Mutations in a minibinder directed at a PepSY-like domain

The starting design was a 75-residue minibinder that lay across the β-strands of a PepSY-like domain-containing protein from Bacteroidota. Every structure and binding effect described here was computed, not measured.

Target sequence: MKNEITLILVVFSMSYTQAQDVFTSKVPSVILNNFNLKYPKAKDVEWEKKGTNYQVEFELGWNKDHEIWYTPTGKIVKHKEDISKNKLPDKVQNVIKTNFKNYRVHDVERTSSHSYVVYKLDLNSLLNTDWDLVLDESGKILSKTRD

Starting binder sequence: MALPFDHSKSPKATEISSERGRELAREAVYALLKDDGDFVFFHADGSVVVLDYETGKWYRYESIADYEEAGRRAA

Modelled complex:
């Protein structure tokens, strides 16, 4: 009996196994050059193709995760990064202080899509429901979701 | 194969300035903030404002139906 099913499975396994390791070599040079110039100390760098764009995940410093989406020509279309809570805009900090007393800001993620910026915050409390908030840089709450 | 969604080719989409887009986003009653796609803002009057993921341009649709039709045609 012919072994076409076996060949398909082997090809699938080989492609699946090697796609992550080899994919960096397929990233356009302009993207790699722009990335390496801007983030020379990046660690744990992983590239992936997302439709027509390229996504990179990496770390800066201790546990500061980053994700960037590049166009094929090296333009950043989205950037997600962990930031310290003291880096939040004053208006955002004031909204949290005023409207979420007794909550602790646990994690802060800044996302930019071109020049538009949003902040995702994990708010924790010992006595109340935890919240996931998304705010714009003016302090407008765009999303408020329970744990 | 899914192609990128191109709002500039939608007859129902009106390009707006980034300043106007941000103003309208603050008036939204619901926002869909996709990791790998457009940011979409829904308003009480049924209008929809979009920040295009690929280009960073802002668009307005007069209704949810117009926005959904544009997405279907692009798929």
């Amino acid at each position: 009996m012919k072994n076409e099913i076996t060949l398909i499975l082997v090809v699938f396994s080989m492609s699946y196994t090697q796609a992550q390791d080899v994919f960096t070599s397929k990233v356009p040079s302009v993207i790699l050059n722009n990335f390496n110039l801007k983030y020379p100390k990046a660690k744990d760098v992983e590239w992936e193709k997302k439709g027509t764009n390229y996504q990179v995940e990496f770390e800066l410093g201790w546990n500061k995760d980053h994700e960037i989406w590049y166009t094929p020509t090296g333009k950043i279309v989205k950037h997600k990064e962990d930031i310290s809570k003291n880096k939040l805009p004053d208006k955002v900090q004031n909204v949290i202080k005023t409207n979420f007393k007794n909550y602790r800001v646990h994690d802060v993620e800044r996302t930019s899509s071109h020049s538009y910026v949003v902040y995702k915050l994990d708010l924790n409390s010992l006595l109340n429901t935890d919240w996931d908030l998304v705010l714009d840089e003016s302090g407008k709450i765009l999303s408020k979701t329970r744990d | 194969m899914a192609l990128p969604f191109d709002h500039s080719k939608s007859p129902k989409a009106t390009e707006i300035s980034s300043e106007r887009g941000r103003e309208l986003a603050r008036e939204a009653v619901y926002a869909l903030l996709k990791d790998d796609g457009d940011f979409v803002f829904f308003h009480a009057d049924g209008s929809v404002v979009v920040l295009d993921y690929e280009t960073g341009k802002w668009y307005r649709y007069e209704s949810i139906a117009d926005y959904e039709e544009a997405g279907r045609r692009a798929a």

The binder's Phe39, Phe41, Leu51 and Trp58 gathered around target Tyr116, as did Arg22 from its first helix. A binder loop rested Leu33 on target Val134 and Leu142, paired Asp35 with target Lys80, and hydrogen-bonded through its backbone to target Lys78. Binder Tyr53 and Gly56 made backbone hydrogen bonds to target His114. Each mutant carried changes in the binder and was compared with the running best, initially this design.

The p.Lys12Glu mutation was predicted to spare affinity for the target. Neither residue at this loop position made steady contact, which probably explains why the charge reversal mattered little. It was not kept.

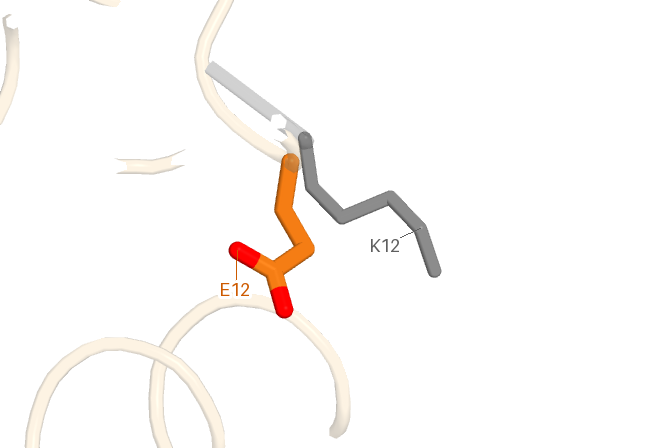
The p.Lys12Glu site, with no target residue near enough to draw; close-ups show old side chains in gray, new ones in orange and target residues in blue. These views use one predicted model apiece and draw its polar contacts as dashes; the discussion ignores those that don't recur across predictions.

Per the model, p.Pro4Leu + p.Glu27Asp + p.Gly56Tyr severely impaired recognition, leaving no reliable binding arrangement. Pro4 had been off the interface and Glu27 only grazed target Lys140, whereas Gly56 bonded to target His114. A tyrosine may not fit so close an approach, though it was not tested alone.

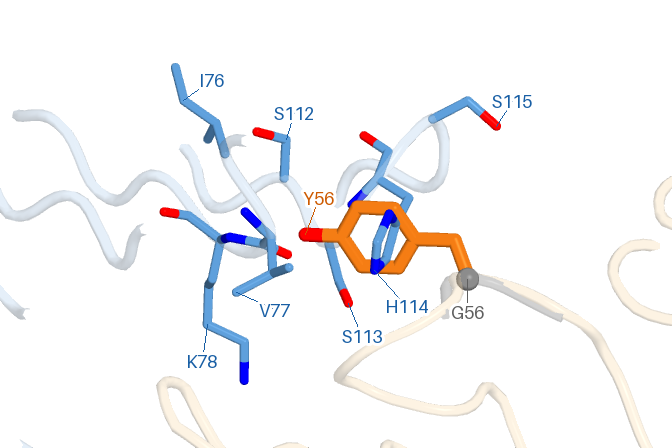
The p.Gly56Tyr mutation, overlaid on the earlier pose near target Lys78 and Ser112 to Ser115.

The computed verdict on p.Leu33Ile + p.Phe42Tyr + p.Tyr53Phe was stabilizing for binding, and it became the running best. Phe53 kept the old contacts with target Val77, Lys78 and His114 and added Trp69, perhaps because a ring without a hydroxyl suited that greasy surface. Ile33 moved from target Val134 and Leu142 to Val118, while binder Ala31 settled on Leu142. Position 42 stayed off the interface. No single mutation could be credited.

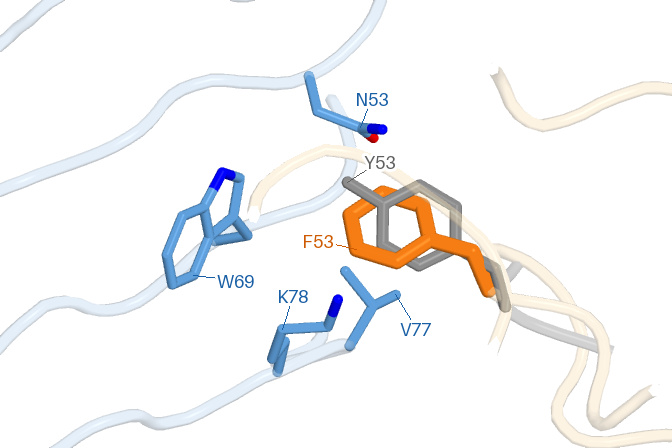
The p.Tyr53Phe mutation with target Asn53, Trp69, Val77 and Lys78.

The p.Val29Thr mutation greatly compromised predicted affinity. Val29, in the first strand, had only brushed target Leu142, and threonine made no steady contact. Further along, binder Lys34 and Asp35 lost their backbone bonds to target Lys78, suggesting that the nonpolar valine helped position the loop.

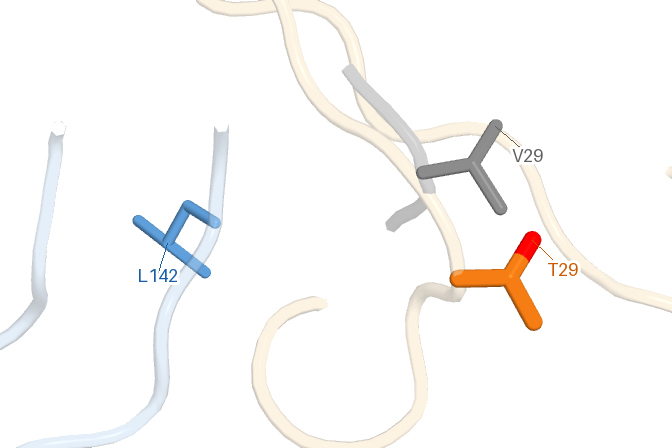
The p.Val29Thr mutation beside target Leu142.

In the model, p.Tyr30Ala + p.Phe39Asn + p.Glu54Gln badly impaired recognition, and no placement was convincing. Tyr30 had lain on target Thr145, and Glu54 had hydrogen-bonded to target Thr52 and Asn53. Phe39 had spanned target Lys78, Thr111, Ser113, Tyr116 and Val118, a surface that a small polar asparagine would probably cover poorly.

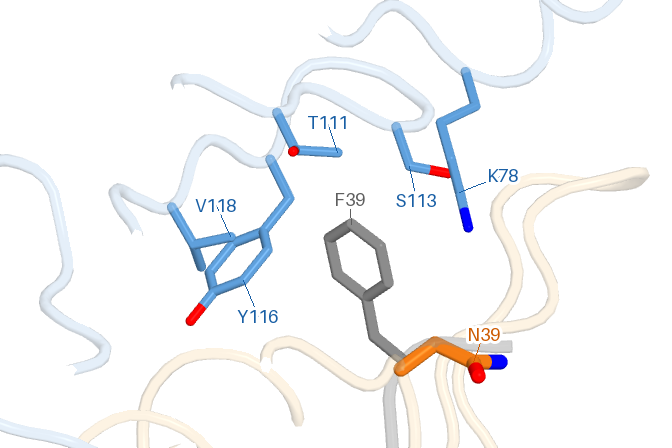
The p.Phe39Asn mutation, overlaid on the earlier pose with target Lys78, Thr111, Ser113, Tyr116 and Val118.

The p.Ala28Ser mutation was predicted to stabilize binding and joined the running best. Alanine had merely skimmed target Leu142, whereas serine hydrogen-bonded to its backbone. Binder Ala31 also gained contacts with target Val134 and Ser143, and Ile33 with Lys120. A small hydroxyl apparently helped seat this stretch against the target strand.

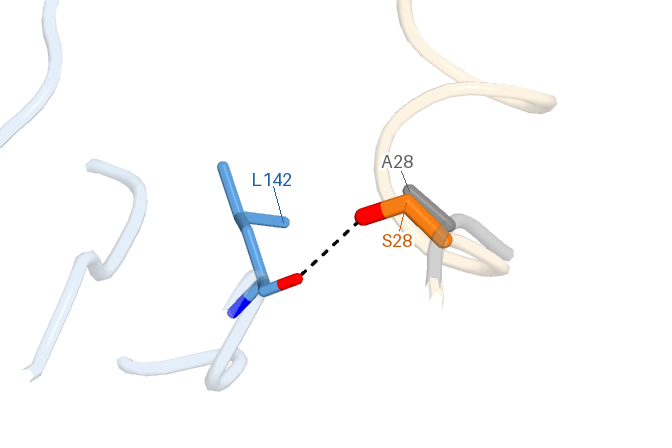
The p.Ala28Ser mutation beside target Leu142.

The p.Arg26Tyr + p.Tyr30Leu + p.Ile33Gln mutant had much poorer predicted affinity and sat differently. Arg26 had formed a salt bridge with target Asp136, bonded to Ser138 and leaned on Lys140; tyrosine met Ile141 and Leu142 instead. Leu30 hardly reached target Thr145, and Gln33 left Val118 and Lys120 for Lys80 and Thr111. Losing charge pairing and nonpolar packing together may have dislodged the binder.

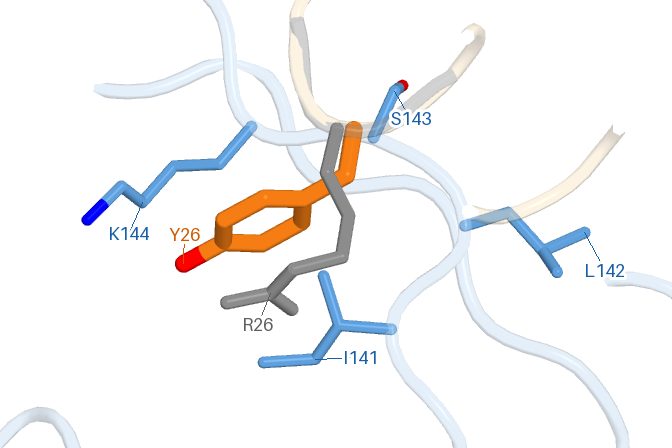
The p.Arg26Tyr mutation, with the old binder overlaid on the new pose beside target Ile141 to Lys144.

Per the model, p.Ala2Pro + p.Lys34Leu + p.Gly37Ser probably left recognition intact, and the running best stood. Position 2 made no steady contact, and positions 34 and 37 still held target Lys78 through their backbones, which need no particular side chain. Binder Arg26 lost its salt bridge and Ser28 its bond to target Leu142, perhaps offset by new backbone bonds from Ser28 to target Lys140 and Ala31 to Leu142.

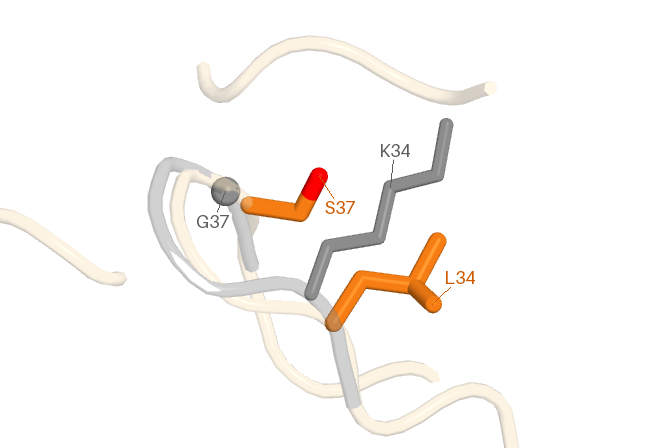
The p.Lys34Leu and p.Gly37Ser sites, with no target residue near enough to draw.

The computed verdict on p.Arg26Glu + p.Ile33Asn + p.Asp35Arg was strongly destabilizing, with no dependable complex. In the earlier arrangement, Glu26 would face target Asp136 and Arg35 would face target Lys80, turning attraction into likely repulsion. Asn33 would also bring a polar group against target Val118. Any of these could have contributed.

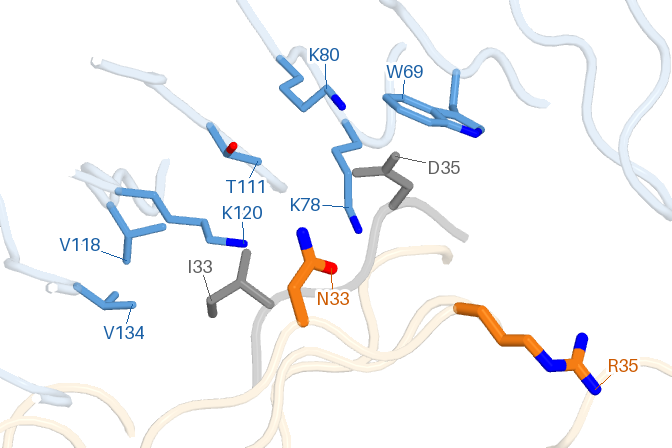
The p.Asp35Arg and p.Ile33Asn mutations, overlaid on the earlier pose with target Trp69, Lys78, Lys80 and Val118.

The p.Ala25Glu + p.Phe39Pro + p.Glu54Gln mutant sharply compromised predicted affinity and could not be placed reliably. Glutamate added bulk and charge where Ala25 had just reached target Tyr116 and Leu142. Proline removed the Phe39 ring and may have distorted its strand. Glu54, bonded to target Asn53, again changed alongside Phe39, so their effects remained entangled.

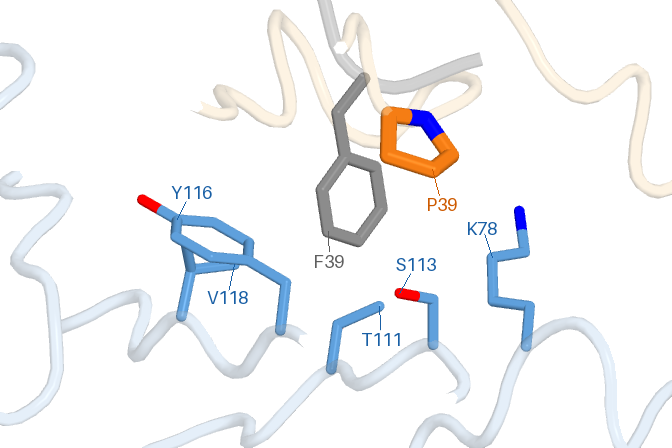
The p.Phe39Pro mutation with target Lys78, Thr111, Ser113, Tyr116 and Val118.

According to the model, p.Arg26Met + p.Tyr30Arg + p.Gly56Lys greatly impaired recognition, leaving the binding arrangement uncertain. Methionine could not pair with target Asp136, arginine replaced the ring on target Thr145, and lysine may have crowded the approach to target His114. Their separate costs were unknown.

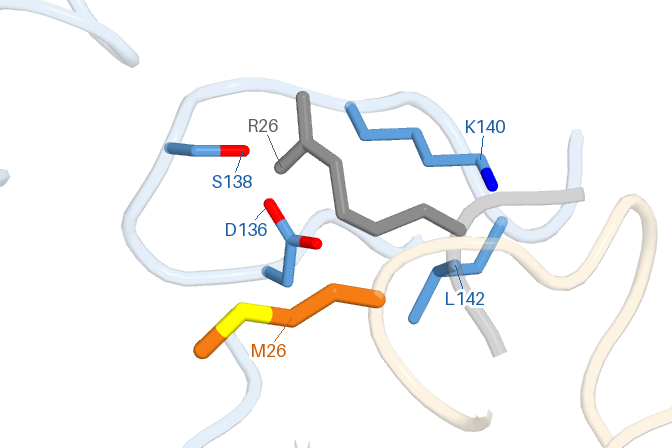
The p.Arg26Met mutation with target Asp136, Ser138, Lys140 and Leu142.

The p.Pro4Ser mutation was judged neutral for predicted binding and was set aside. Neither residue held the target steadily, and binder Ile33 slipped from target Lys120 at no evident cost.

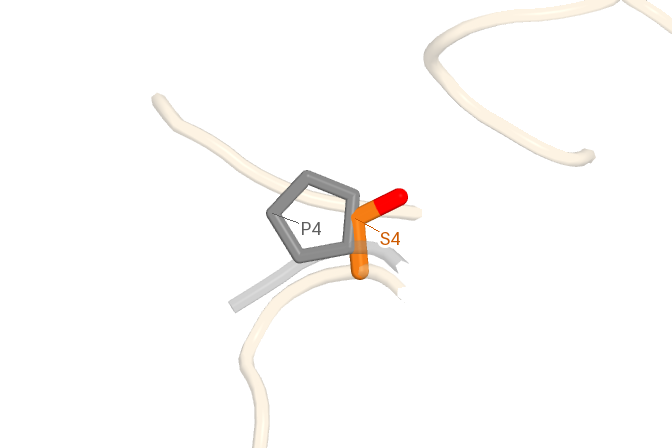
The p.Pro4Ser site, with no target residue near enough to draw.

The p.Lys12Glu mutation, retried on the current running best, again spared predicted affinity and was not kept. The position remained clear of the target with either charge.

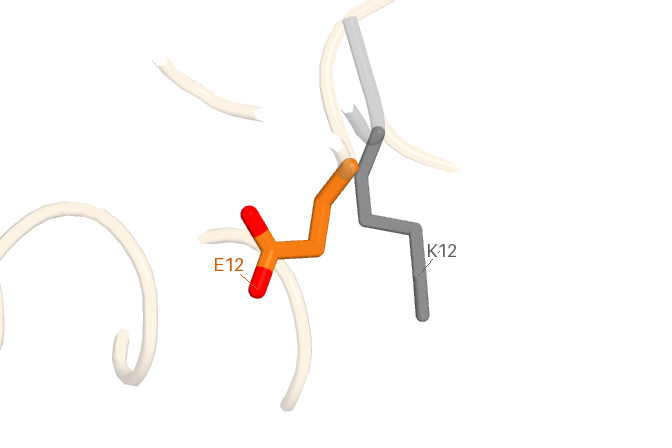
The p.Lys12Glu site, with no target residue close by to draw.

Per the model, p.Ala2Pro alone probably left recognition intact, so the running best was unchanged. Both residues stayed off the interface, and the contact between binder Ile33 and target Lys120 again appeared dispensable.

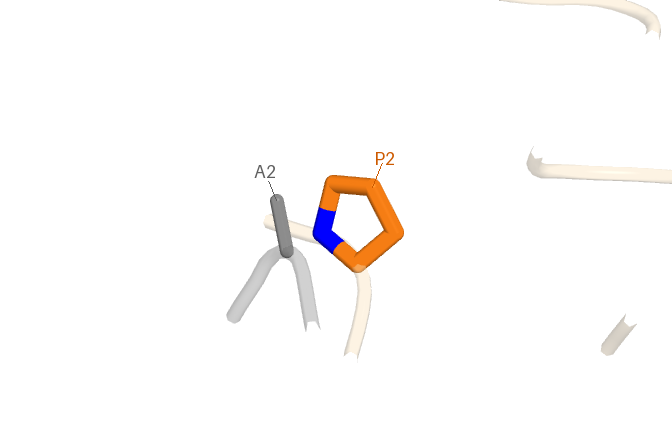
The p.Ala2Pro site, with no target residue near enough to draw.

The computed verdict on p.Leu3Tyr + p.Pro4Ser + p.Gly37Ser was stabilizing, making it the running best. Positions 3 and 4 made no steady contact, and Ser37 kept glycine's backbone bond to target Lys78. Elsewhere, binder Phe53 gained a backbone bond to target Ser113 and Glu54 nestled against target Asn53, while Arg22 released the backbone of target Ser115. The mutated residues' own contacts did not explain the gain.

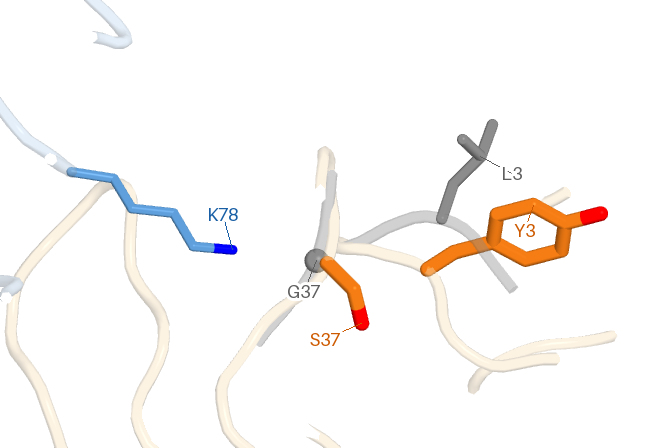
The p.Gly37Ser and p.Leu3Tyr mutations, with target Lys78 drawn.

The p.Ala31Asp mutation heavily compromised predicted affinity. Alanine had fitted against target Val134 and Leu142, with a backbone bond to Ser143. Aspartate made no steady contact, and binder Tyr30 left target Thr145 to occupy the patch. Burying a carboxylate on those hydrophobic side chains was probably too costly.

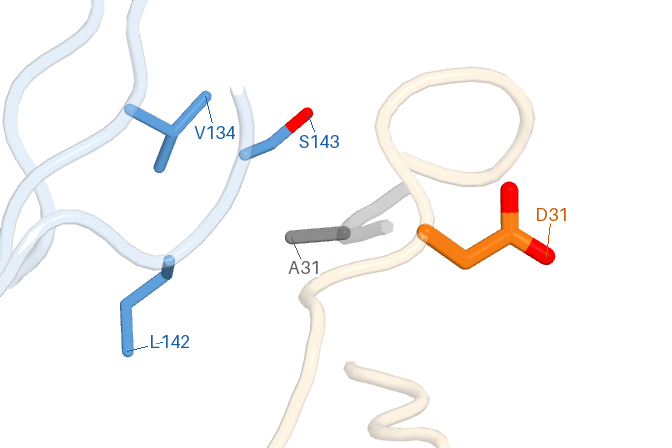
The p.Ala31Asp mutation with target Val134, Leu142 and Ser143.

In the model, p.Arg22Tyr severely impaired recognition. Tyrosine lay against target Tyr116 as arginine had, but binder Arg26 lost its bonds to target Asp136 and Ser138, and Ser28 its bond to Leu142. A rigid ring may have shifted the helix where a flexible side chain had fitted.

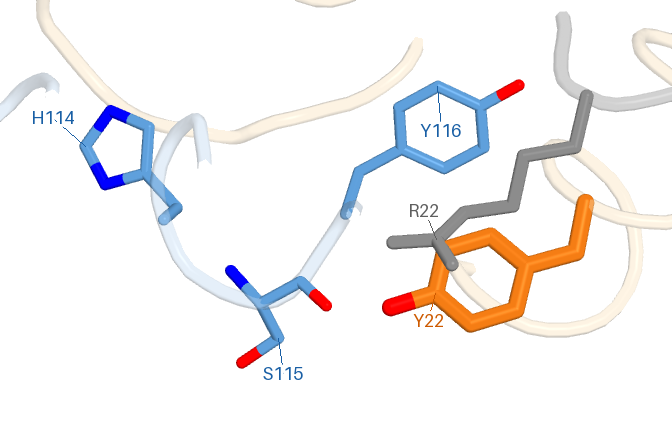
The p.Arg22Tyr mutation with target His114, Ser115 and Tyr116.

The p.Arg22Phe + p.Ser28Asp + p.Asp52Thr mutant was predicted to be strongly destabilizing for binding. Phe22 still touched target Tyr116, but binder Arg26 lost target Ser138 and Lys140, partly echoing the tyrosine mutant. Asp28 gave up serine's bond to the Leu142 backbone, and position 52 only grazed target His114 before and after. Neither the ring nor the new charge could be singled out.

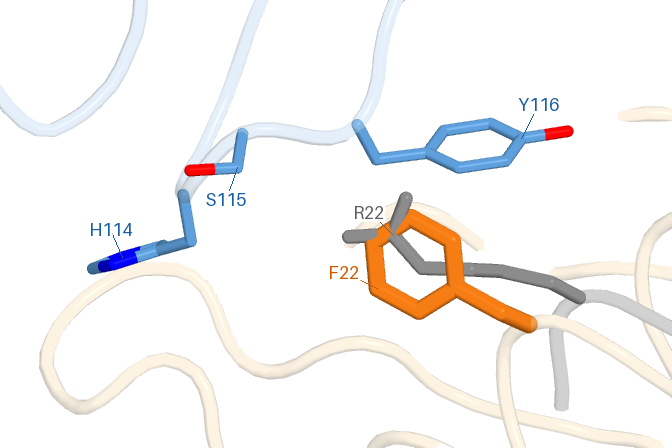
The p.Arg22Phe mutation with target His114, Ser115 and Tyr116.

The best design overall carried p.Leu3Tyr + p.Pro4Ser + p.Ala28Ser + p.Leu33Ile + p.Gly37Ser + p.Phe42Tyr + p.Tyr53Phe. It was predicted to bind far better than the starting design, with a confidently modelled interface.

Final binder sequence: MAYSFDHSKSPKATEISSERGRELARESVYALIKDDSDFVFYHADGSVVVLDFETGKWYRYESIADYEEAGRRAA

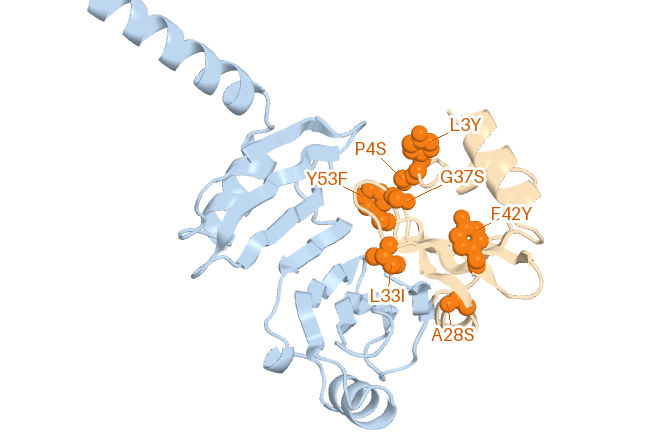
The final complex, with the target pale blue, the binder pale orange and side chains that differ from the start as orange spheres.

The predictions favored nonpolar cover of the target's strands: binder Phe39, Phe41, Leu51 and Trp58 around target Tyr116, Phe53 against target Trp69, Val77 and Lys78, and Ile33 on target Val118 and Val134. Single mutations gave the clearest guidance, favoring a small hydroxyl at binder position 28, valine over threonine at 29, alanine over aspartate at 31 and arginine over tyrosine at 22. Less directly, the predictions favored Tyr30 on target Thr145, glycine at 56 beside target His114, and complementary charges, with binder Arg26 facing target Asp136, Asp35 facing Lys80 and Asp36 facing Lys50. Binder positions 34 and 37 gripped target Lys78 through the backbone and tolerated the side chains tried. The changes to avoid, on this computed evidence, were polar or charged groups on the hydrophobic patches, reversed charges at salt bridges, rings at position 22 and bulk at position 56.